Designing an antibody Fv against a SnoaL-like domain-containing protein

Our target was a SnoaL-like domain-containing protein. The site we will look at took in part of a helix, several strands and their neighbouring loops, including the tail of the chain.

Target sequence: MANQFEEVIAKAYTAFNERKIDNALSTMQPDVQWSKAWEGGYISGHDEIKKYWTRQWTEINPKVDPVGFNQRENGSLEVKVHQNVKDLQNNILFDGFVKHVYTFQNGLIKTMDIELVENN

Starting antibody Fv: VH: QITLKESGPTLVKPTQTLTLTCSFSGFSAESEFNAIGWIRQPPGKALEWLALIEGDDDKSHTTSLKTRLTISKDTSKNQVVLTMTNMDPVDTATYYCARVLSFPFVFLMYLDIWGQGTTVTVSS VL: ELVLTQPPSVSAAPGQKVTISCSGSSSKLRLLGISWYQQLPGTAPKLLIYDNRLRSSGIPDRFSGSKSGTSATLGITGLQTGDEADYYCGTVEPKTKEWVFGGGTELTVL

Predicted structure:
């Protein structure tokens, strides 16, 4: 059936979309490194990710849907993500695709990086 | 309503330091989604990017002017300040500040609201 | 080095359609979002389009954007005399966060 890592990732996205932050964090190592994308660097650990997401949700309403998985030869899992971002007045700010790249340690998410997808 | 307004001297002499203030309202400069940028436009010419300051106080400057530019913000006053040293007549332009909406997790930034601009002439 | 090239001018009659091109010098533009700005005479620029195709709030749907490869296009239908303006494309380098603008296109509505 599904790769065990794909199941971990699917749980994380479902929890994020439902705003069940502790369920999302349960898929991650305590010292997880979560990319800040264009800001550069990483958010480290559960407490800082919780602050990061909670702060975002006071201003925007993102929805993240995995639409494809590709396991790289180095063991990382590449996820094509459809992301819809709305403001709190339900206006669309972004509707498109990004790529999330995950690594795992002991069955839990260790790192997440964001990569560009060619857009049209 | 979101507004931004530039203020500062309209005339400076060559070699002087220009200090421009962007006063804004209607959004929090401490939000990670709000940055402030400076753009200039010489008379009859194209837009030229200058500098950015983000909600977490991260800064960037256009490479060609990096050594002459300083950007800072005072969130308690809703102000961002641009300083440009060693002004020259070629720096004569209209200077704009603008809000930059930033969604780094989807690689998106854009200049959604601009100030009206302030014209600075550099002349002896 | 990323450079955006626009035609210096375009013109069309009221009610017609015009397109304005924005051509990139680098293949990295395939991955970058293009925004479009309108500058009416004597005014500040105004955002029309961001992320290649998304309209800013309050922009009518007769303004459209698209991108194919390293080339972006702003389309304007139902031209009005109030559309006479300079139009700029722009993008941002993700690592340095340095914006690059095109040279601008003067639209004349005849």

Every structure here was computed, and each outcome came from a predicted assessment of the interface, not from a measured affinity. Numbering runs sequentially along each chain, with no antibody scheme. Binder residues carry VH or VL, and all others belong to the target.

In the starting model, VH CDR-H3 laid hydrophobic side chains across the site, VH CDR-H1 met the helix around target Q56, and VL loops lay along the tail from L116 onward. Each trial began from the best design so far, the current lead.

Trial 1. We began in CDR-H3 with VH S102I, replacing a serine that had no steady contact with the target. The mutation was predicted to be beneficial and was carried forward. The isoleucine found no lasting partner either, although VH F107 now packed against target V98. A branched side chain may have helped shape the loop, but no direct contact explained the gain.

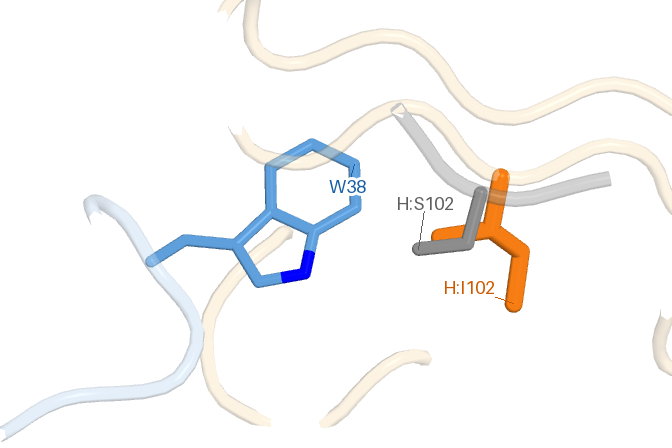
VH S102I near target W38, with the old side chain in gray, the new one in orange and the target in blue. Each close-up shows one of several predicted models, with close polar atoms joined by dashes; a bond that most other predictions lack is treated as absent in the text.

Trial 2. Next door, VH L101M replaced a leucine that also lacked a steady target contact. By the model, this design was more likely to bind, and it became the current lead. The methionine made no persistent contact of its own, so the reason remained unclear.

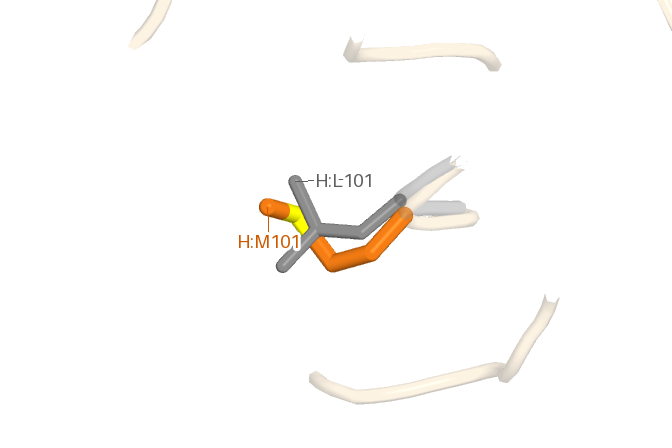
VH L101M, with no target residue close enough to be drawn.

Trial 3. VH F105Q put an amide in place of the CDR-H3 ring that rested against target Q56, I60, Q83 and V85. It was predicted to diminish binding and was dropped. The glutamine hydrogen-bonded to Y52 and the S35 backbone and packed against I114, while VH F107 lost V98. The new bonds apparently could not replace a large nonpolar surface spanning helix and strand.

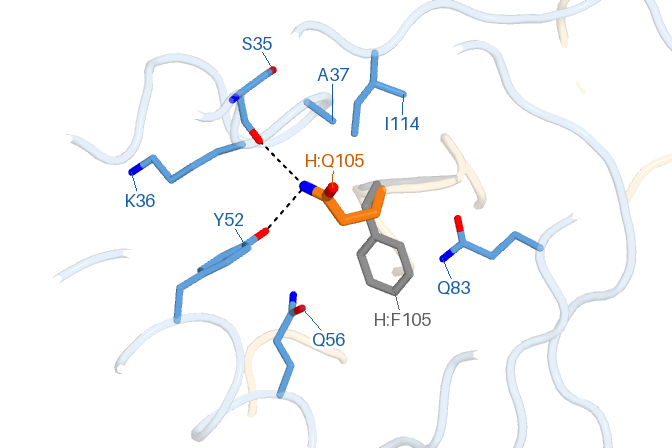
VH F105Q among target S35, Y52, Q56, Q83 and I114.

Trial 4. VH F103L exchanged another CDR-H3 phenylalanine, this one lying against target L93. The change was predicted to be neutral, and the current lead stood. Leucine kept L93 and also reached I60 and V85, while VH M101 settled against L93. This hydrophobic patch seemed not to require an aromatic ring.

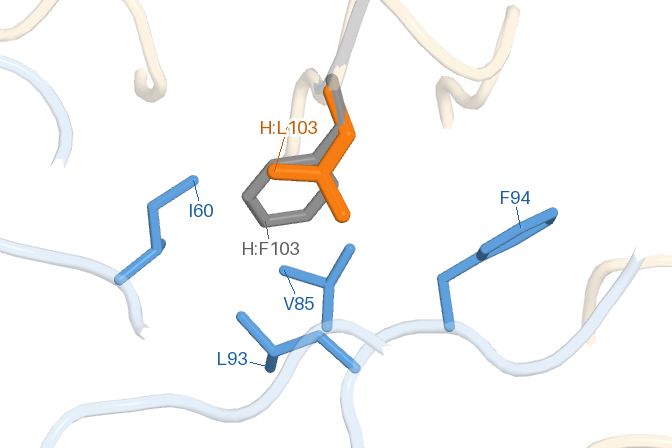
VH F103L beside target I60, V85, L93 and F94.

Trial 5. Here VH D58S/Y110W came together with VL L31E. VH D58 had no steady contact, VH Y110 only grazed target L93, and VL L31 lay against L116 and E118. The combination was predicted to bind worse and was set aside. VH S58 still had no partner, VH W110 still grazed L93, and VL E31 touched L116 and V117. Elsewhere, VH F105 lost Q56 and VH P104 lost E39. This trial alone could not assign the loss to any one mutation.

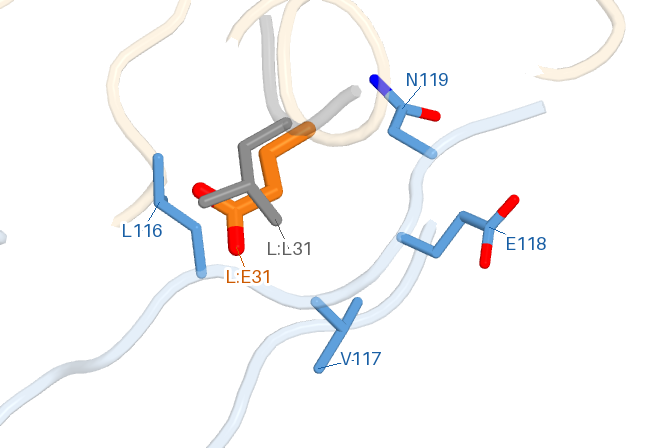
VL L31E beside target L116, V117, E118 and N119.

Trial 6. With VH F105V, the ring contacting target Q56, I60, Q83 and V85 became a small, branched hydrophobic side chain. This was predicted to be severely damaging, so phenylalanine stayed. Valine touched A37 and I114 and held none of the ring's partners. Hydrophobicity alone was evidently insufficient, probably because the position also needed reach.

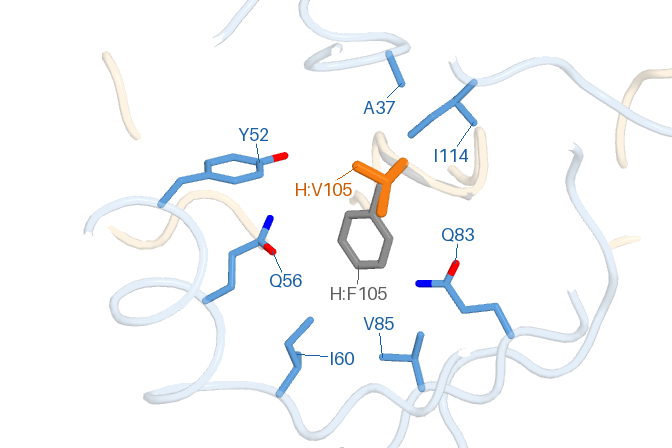
VH F105V among target A37, Q56, I60, Q83, V85 and I114.

Trial 7. VH F103I was combined with VL R30S/L31F. Beforehand, VH F103 touched target L93, VL R30 brushed E118 and N119, and VL L31 met L116 and E118. The set was predicted to be tolerated, without a gain, and was not kept. VH I103 packed against V85 and L93. VL S30 hydrogen-bonded to E118, VL F31 covered L116 through E118, and both bonded to N119 through their backbones. VH F107 lost W38, however, so gains and losses may have cancelled.

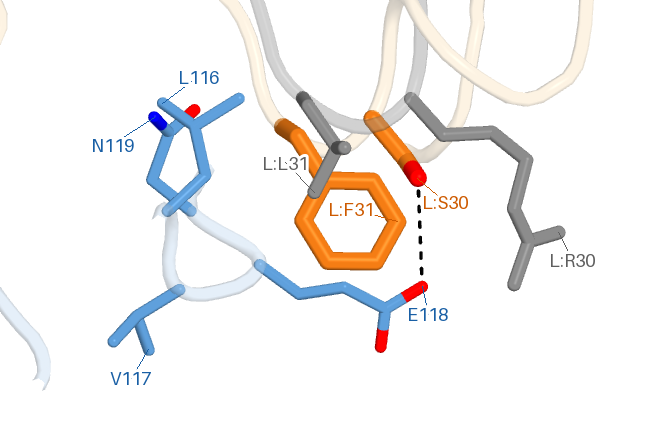
VL R30S/L31F along target L116, V117, E118 and N119.

Trial 8. VL L31E was now made alone, replacing the CDR-L1 leucine that touched target L116 and E118. Predicted binding was about the same, and the current lead remained. The glutamate lay against L116 and V117, and VL D51 and VL N52 gained hydrogen bonds to N119. The loss in trial 5 therefore probably involved the VH mutations, either by themselves or in combination with this one.

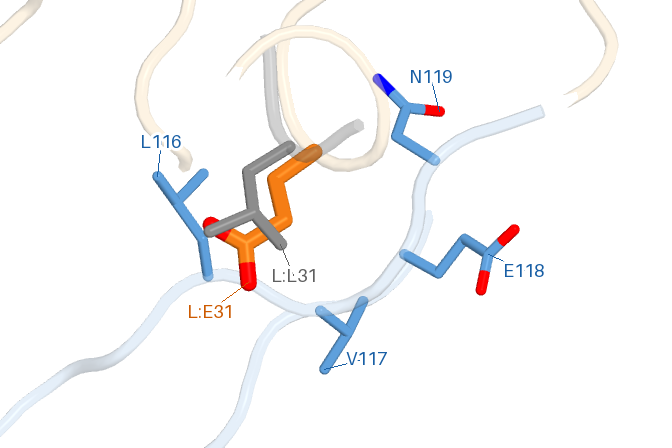
VL L31E next to target L116, V117, E118 and N119.

Trial 9. VH F105G removed the side chain that sat against target Q56, I60, Q83 and V85. The design was far less likely to bind, by the model, and was discarded. Glycine made only glancing contacts, and its neighbours lost partners too: VH P104 left E39, VH V106 left Q83 and VH F107 left V98. Taken with glutamine and valine, this suggested that the ring both filled space and helped seat the loop.

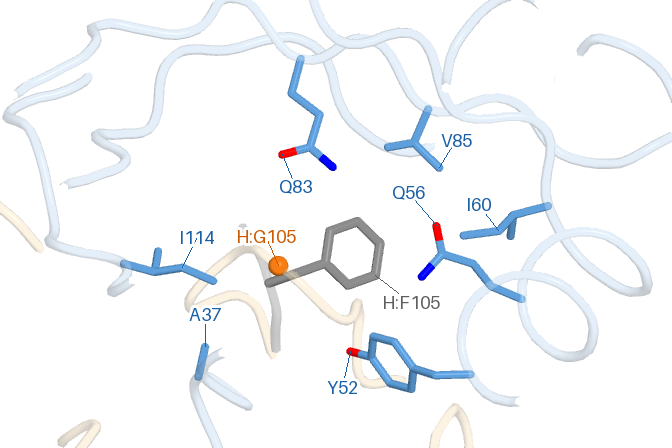
VH F105G among target A37, Y52, Q56, I60, Q83, V85 and I114.

Trial 10. In CDR-H1, VH S31N enlarged a serine that hydrogen-bonded to target E59. The mutation was predicted to be deleterious, and serine was retained. Asparagine kept a hydrogen bond to E59 and added packing against it, while VH F107 lost V98. The larger side chain may have shifted the fit, but the local contacts did not explain the decline.

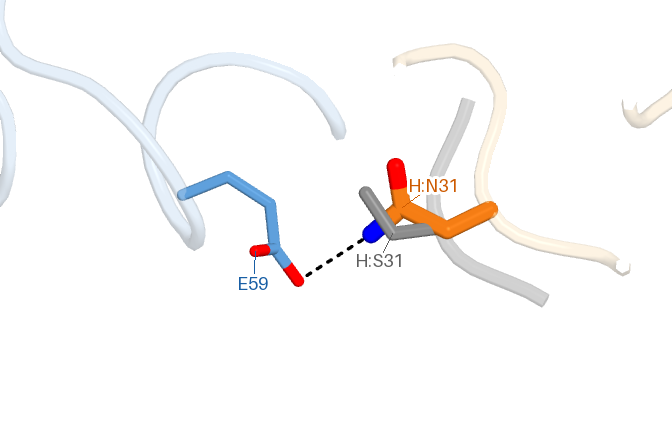
VH S31N beside target E59.

Trial 11. VH F33Y added a hydroxyl to the ring lying on target Q56, E59 and I60. The prediction was neutral, leaving the current lead in place. Tyrosine covered the same helix residues, which suggested that the shared aromatic ring did the work and the hydroxyl added little.

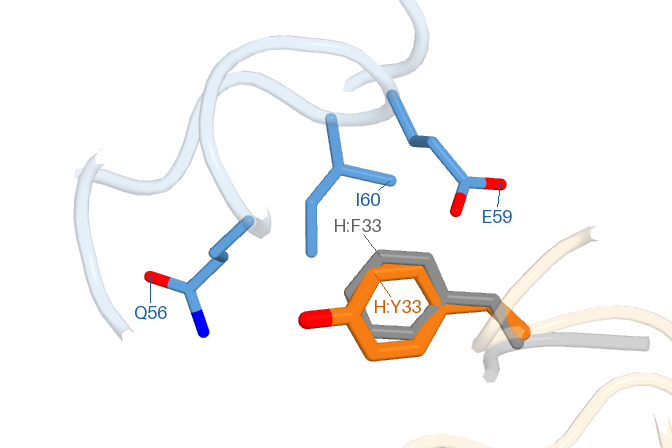
VH F33Y against target Q56, E59 and I60.

Trial 12. VH F103L was joined by VL L31E/P94L. VH F103 had touched target L93, VL L31 had touched L116 and E118, and VL P94, in CDR-L3, had rested on W38. Together they were predicted to boost binding, and all three entered the current lead. VH L103 packed against I60 and V85, with VH M101 taking up L93, and VL E31 kept L116. VL L94 contacted both W38 and L116 and made a backbone hydrogen bond to W38. Replacing proline frees a backbone NH, which may have helped. The other two mutations had each been neutral alone, but VL P94L was never isolated, so the credit belonged to the combination.

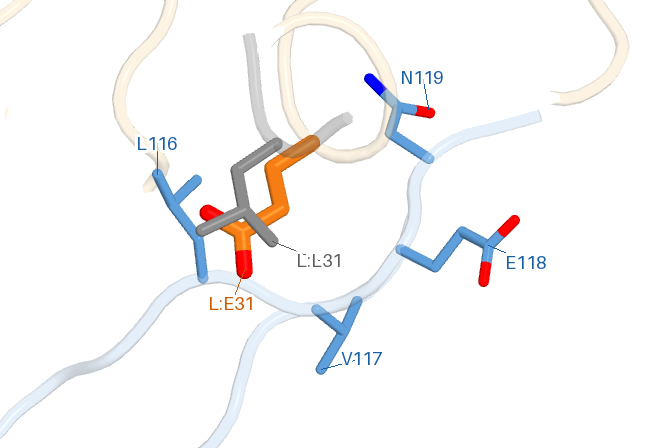
VL L31E with target L116, V117, E118 and N119.

Trial 13. VH E32Q removed the charge from a glutamate that formed a salt bridge with target R55 and a hydrogen bond with Q56, while sitting near the like-charged E39. It was predicted to bind about equally well and was not adopted. Glutamine hydrogen-bonded to E59 and the R55 backbone and packed against both residues. Those contacts and the relief of repulsion plausibly offset the lost salt bridge.

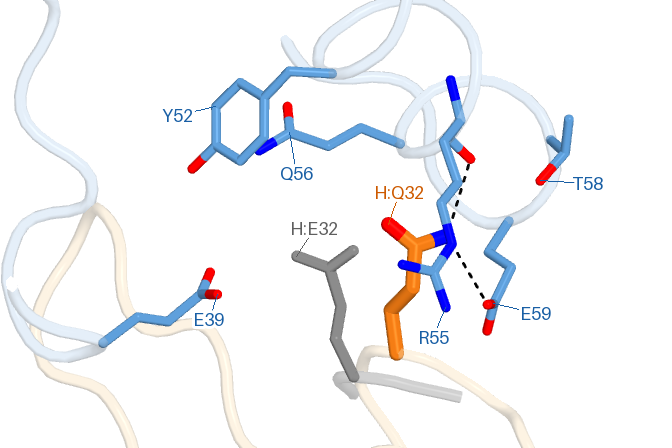
VH E32Q among target E39, R55, Q56 and E59.

Trial 14. VH D58S/F107K was paired with VL R53K. VH D58 had no steady partner, VH F107 lay among target A37, W38, I114, E115 and L116, and VL R53 hydrogen-bonded to the D95 backbone. This set was predicted to be damaging and went no further. VH S58 remained without a partner, and VH K107 kept W38, I114 and L116 and bonded to the I114 backbone. VL K53 lost D95 and merely brushed N120. A charge in hydrophobic surroundings or the missing D95 bond could have been costly, though VH D58S had also appeared in the unfavourable trial 5.

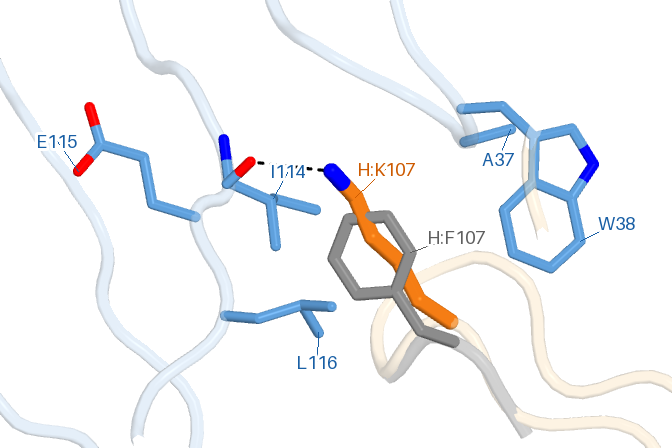
VH F107K among target A37, W38, I114, E115 and L116.

Trial 15. Next came VH P104L/V106Y with VL N52H. VH P104 had touched target E39, and VH V106 had packed against Q83, F94 and V98. VL N52 had bonded to both backbone and side chain of N119 and touched N120. The design was predicted to bind worse, so the current lead held. VH L104 added packing and a backbone bond with W38, but VH Y106 traded F94 and V98 for V85, and VL H52 kept only the N119 backbone bond. Tyrosine may have been too bulky for the valine's place on the strands, although the effects could not be separated.

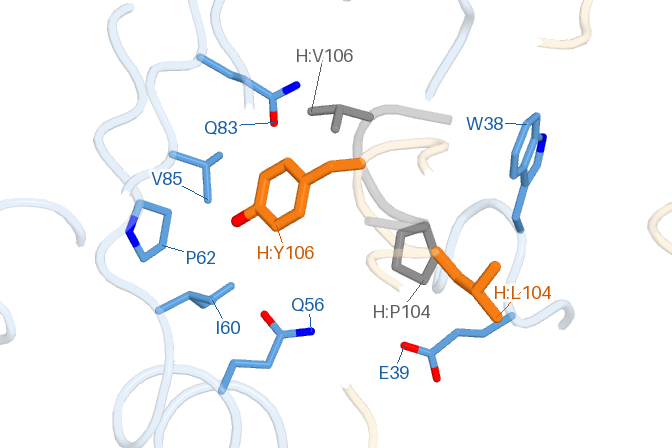
VH P104L/V106Y near target W38, E39, Q56, I60, Q83 and V85.

Trial 16. VH F107G/Y110W was combined with the reversion VL E31L. VH F107 had contacted target A37, W38 and I114 through L116, VH Y110 had skimmed L93, and VL E31 had touched L116. The result was predicted to be neutral, and the mutations were not kept. VH G107 only grazed L116, and VH W110 still skimmed L93. VL L31 covered L116 through E118, and VL K95 gained packing with W38 and a salt bridge to E39. These gains may have compensated, or the ring may have mattered less than its contacts implied.

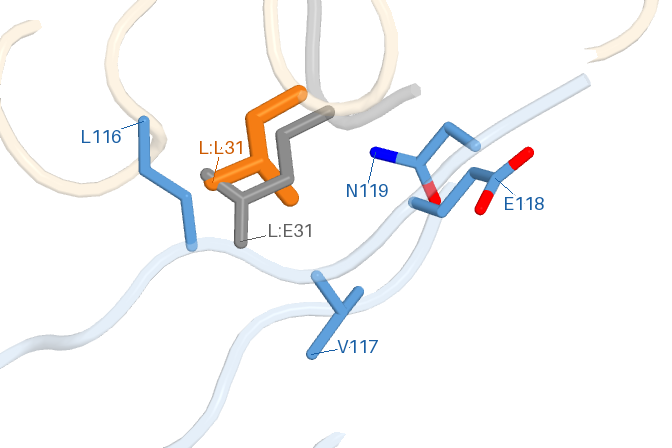
VL E31L along target L116, V117, E118 and N119.

The best design overall came from trial 12 and carried VH L101M/S102I/F103L with VL L31E/P94L. It was predicted to bind far better than the start, and its interface was modelled with confidence.

Final design: VH: QITLKESGPTLVKPTQTLTLTCSFSGFSAESEFNAIGWIRQPPGKALEWLALIEGDDDKSHTTSLKTRLTISKDTSKNQVVLTMTNMDPVDTATYYCARVMILPFVFLMYLDIWGQGTTVTVSS VL: ELVLTQPPSVSAAPGQKVTISCSGSSSKLRELGISWYQQLPGTAPKLLIYDNRLRSSGIPDRFSGSKSGTSATLGITGLQTGDEADYYCGTVELKTKEWVFGGGTELTVL

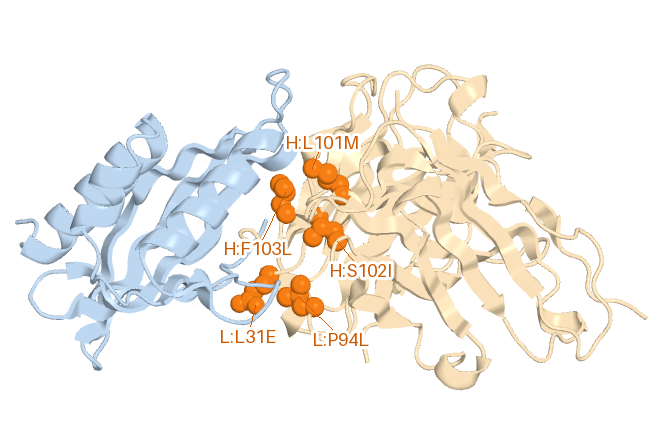
The whole final complex, with the target in pale blue, the binder in pale orange and the side chains that differ from the start as orange spheres.

So what did this target want from a binder? The predictions favoured a hydrophobic CDR-H3, above all phenylalanine at VH 105, spanning target Q56, I60, Q83 and V85. They preferred methionine at VH 101 and isoleucine at VH 102, perhaps for indirect reasons, and accepted leucine or phenylalanine at VH 103. Along the helix, they favoured serine over asparagine at VH 31, and allowed glutamate or glutamine at VH 32 and phenylalanine or tyrosine at VH 33. Leucine at VL 94, against target W38 and L116, was favoured in company with VH L103 and VL E31.

The clearest thing to avoid, by the model, was a small or polar residue at VH 105. With less certainty, because the mutations came in groups, the predictions favoured keeping a compact hydrophobic side chain at VH 106, aspartate at VH 58 and the VL hydrogen bonds to target D95 and N119, and avoiding lysine at VH 107.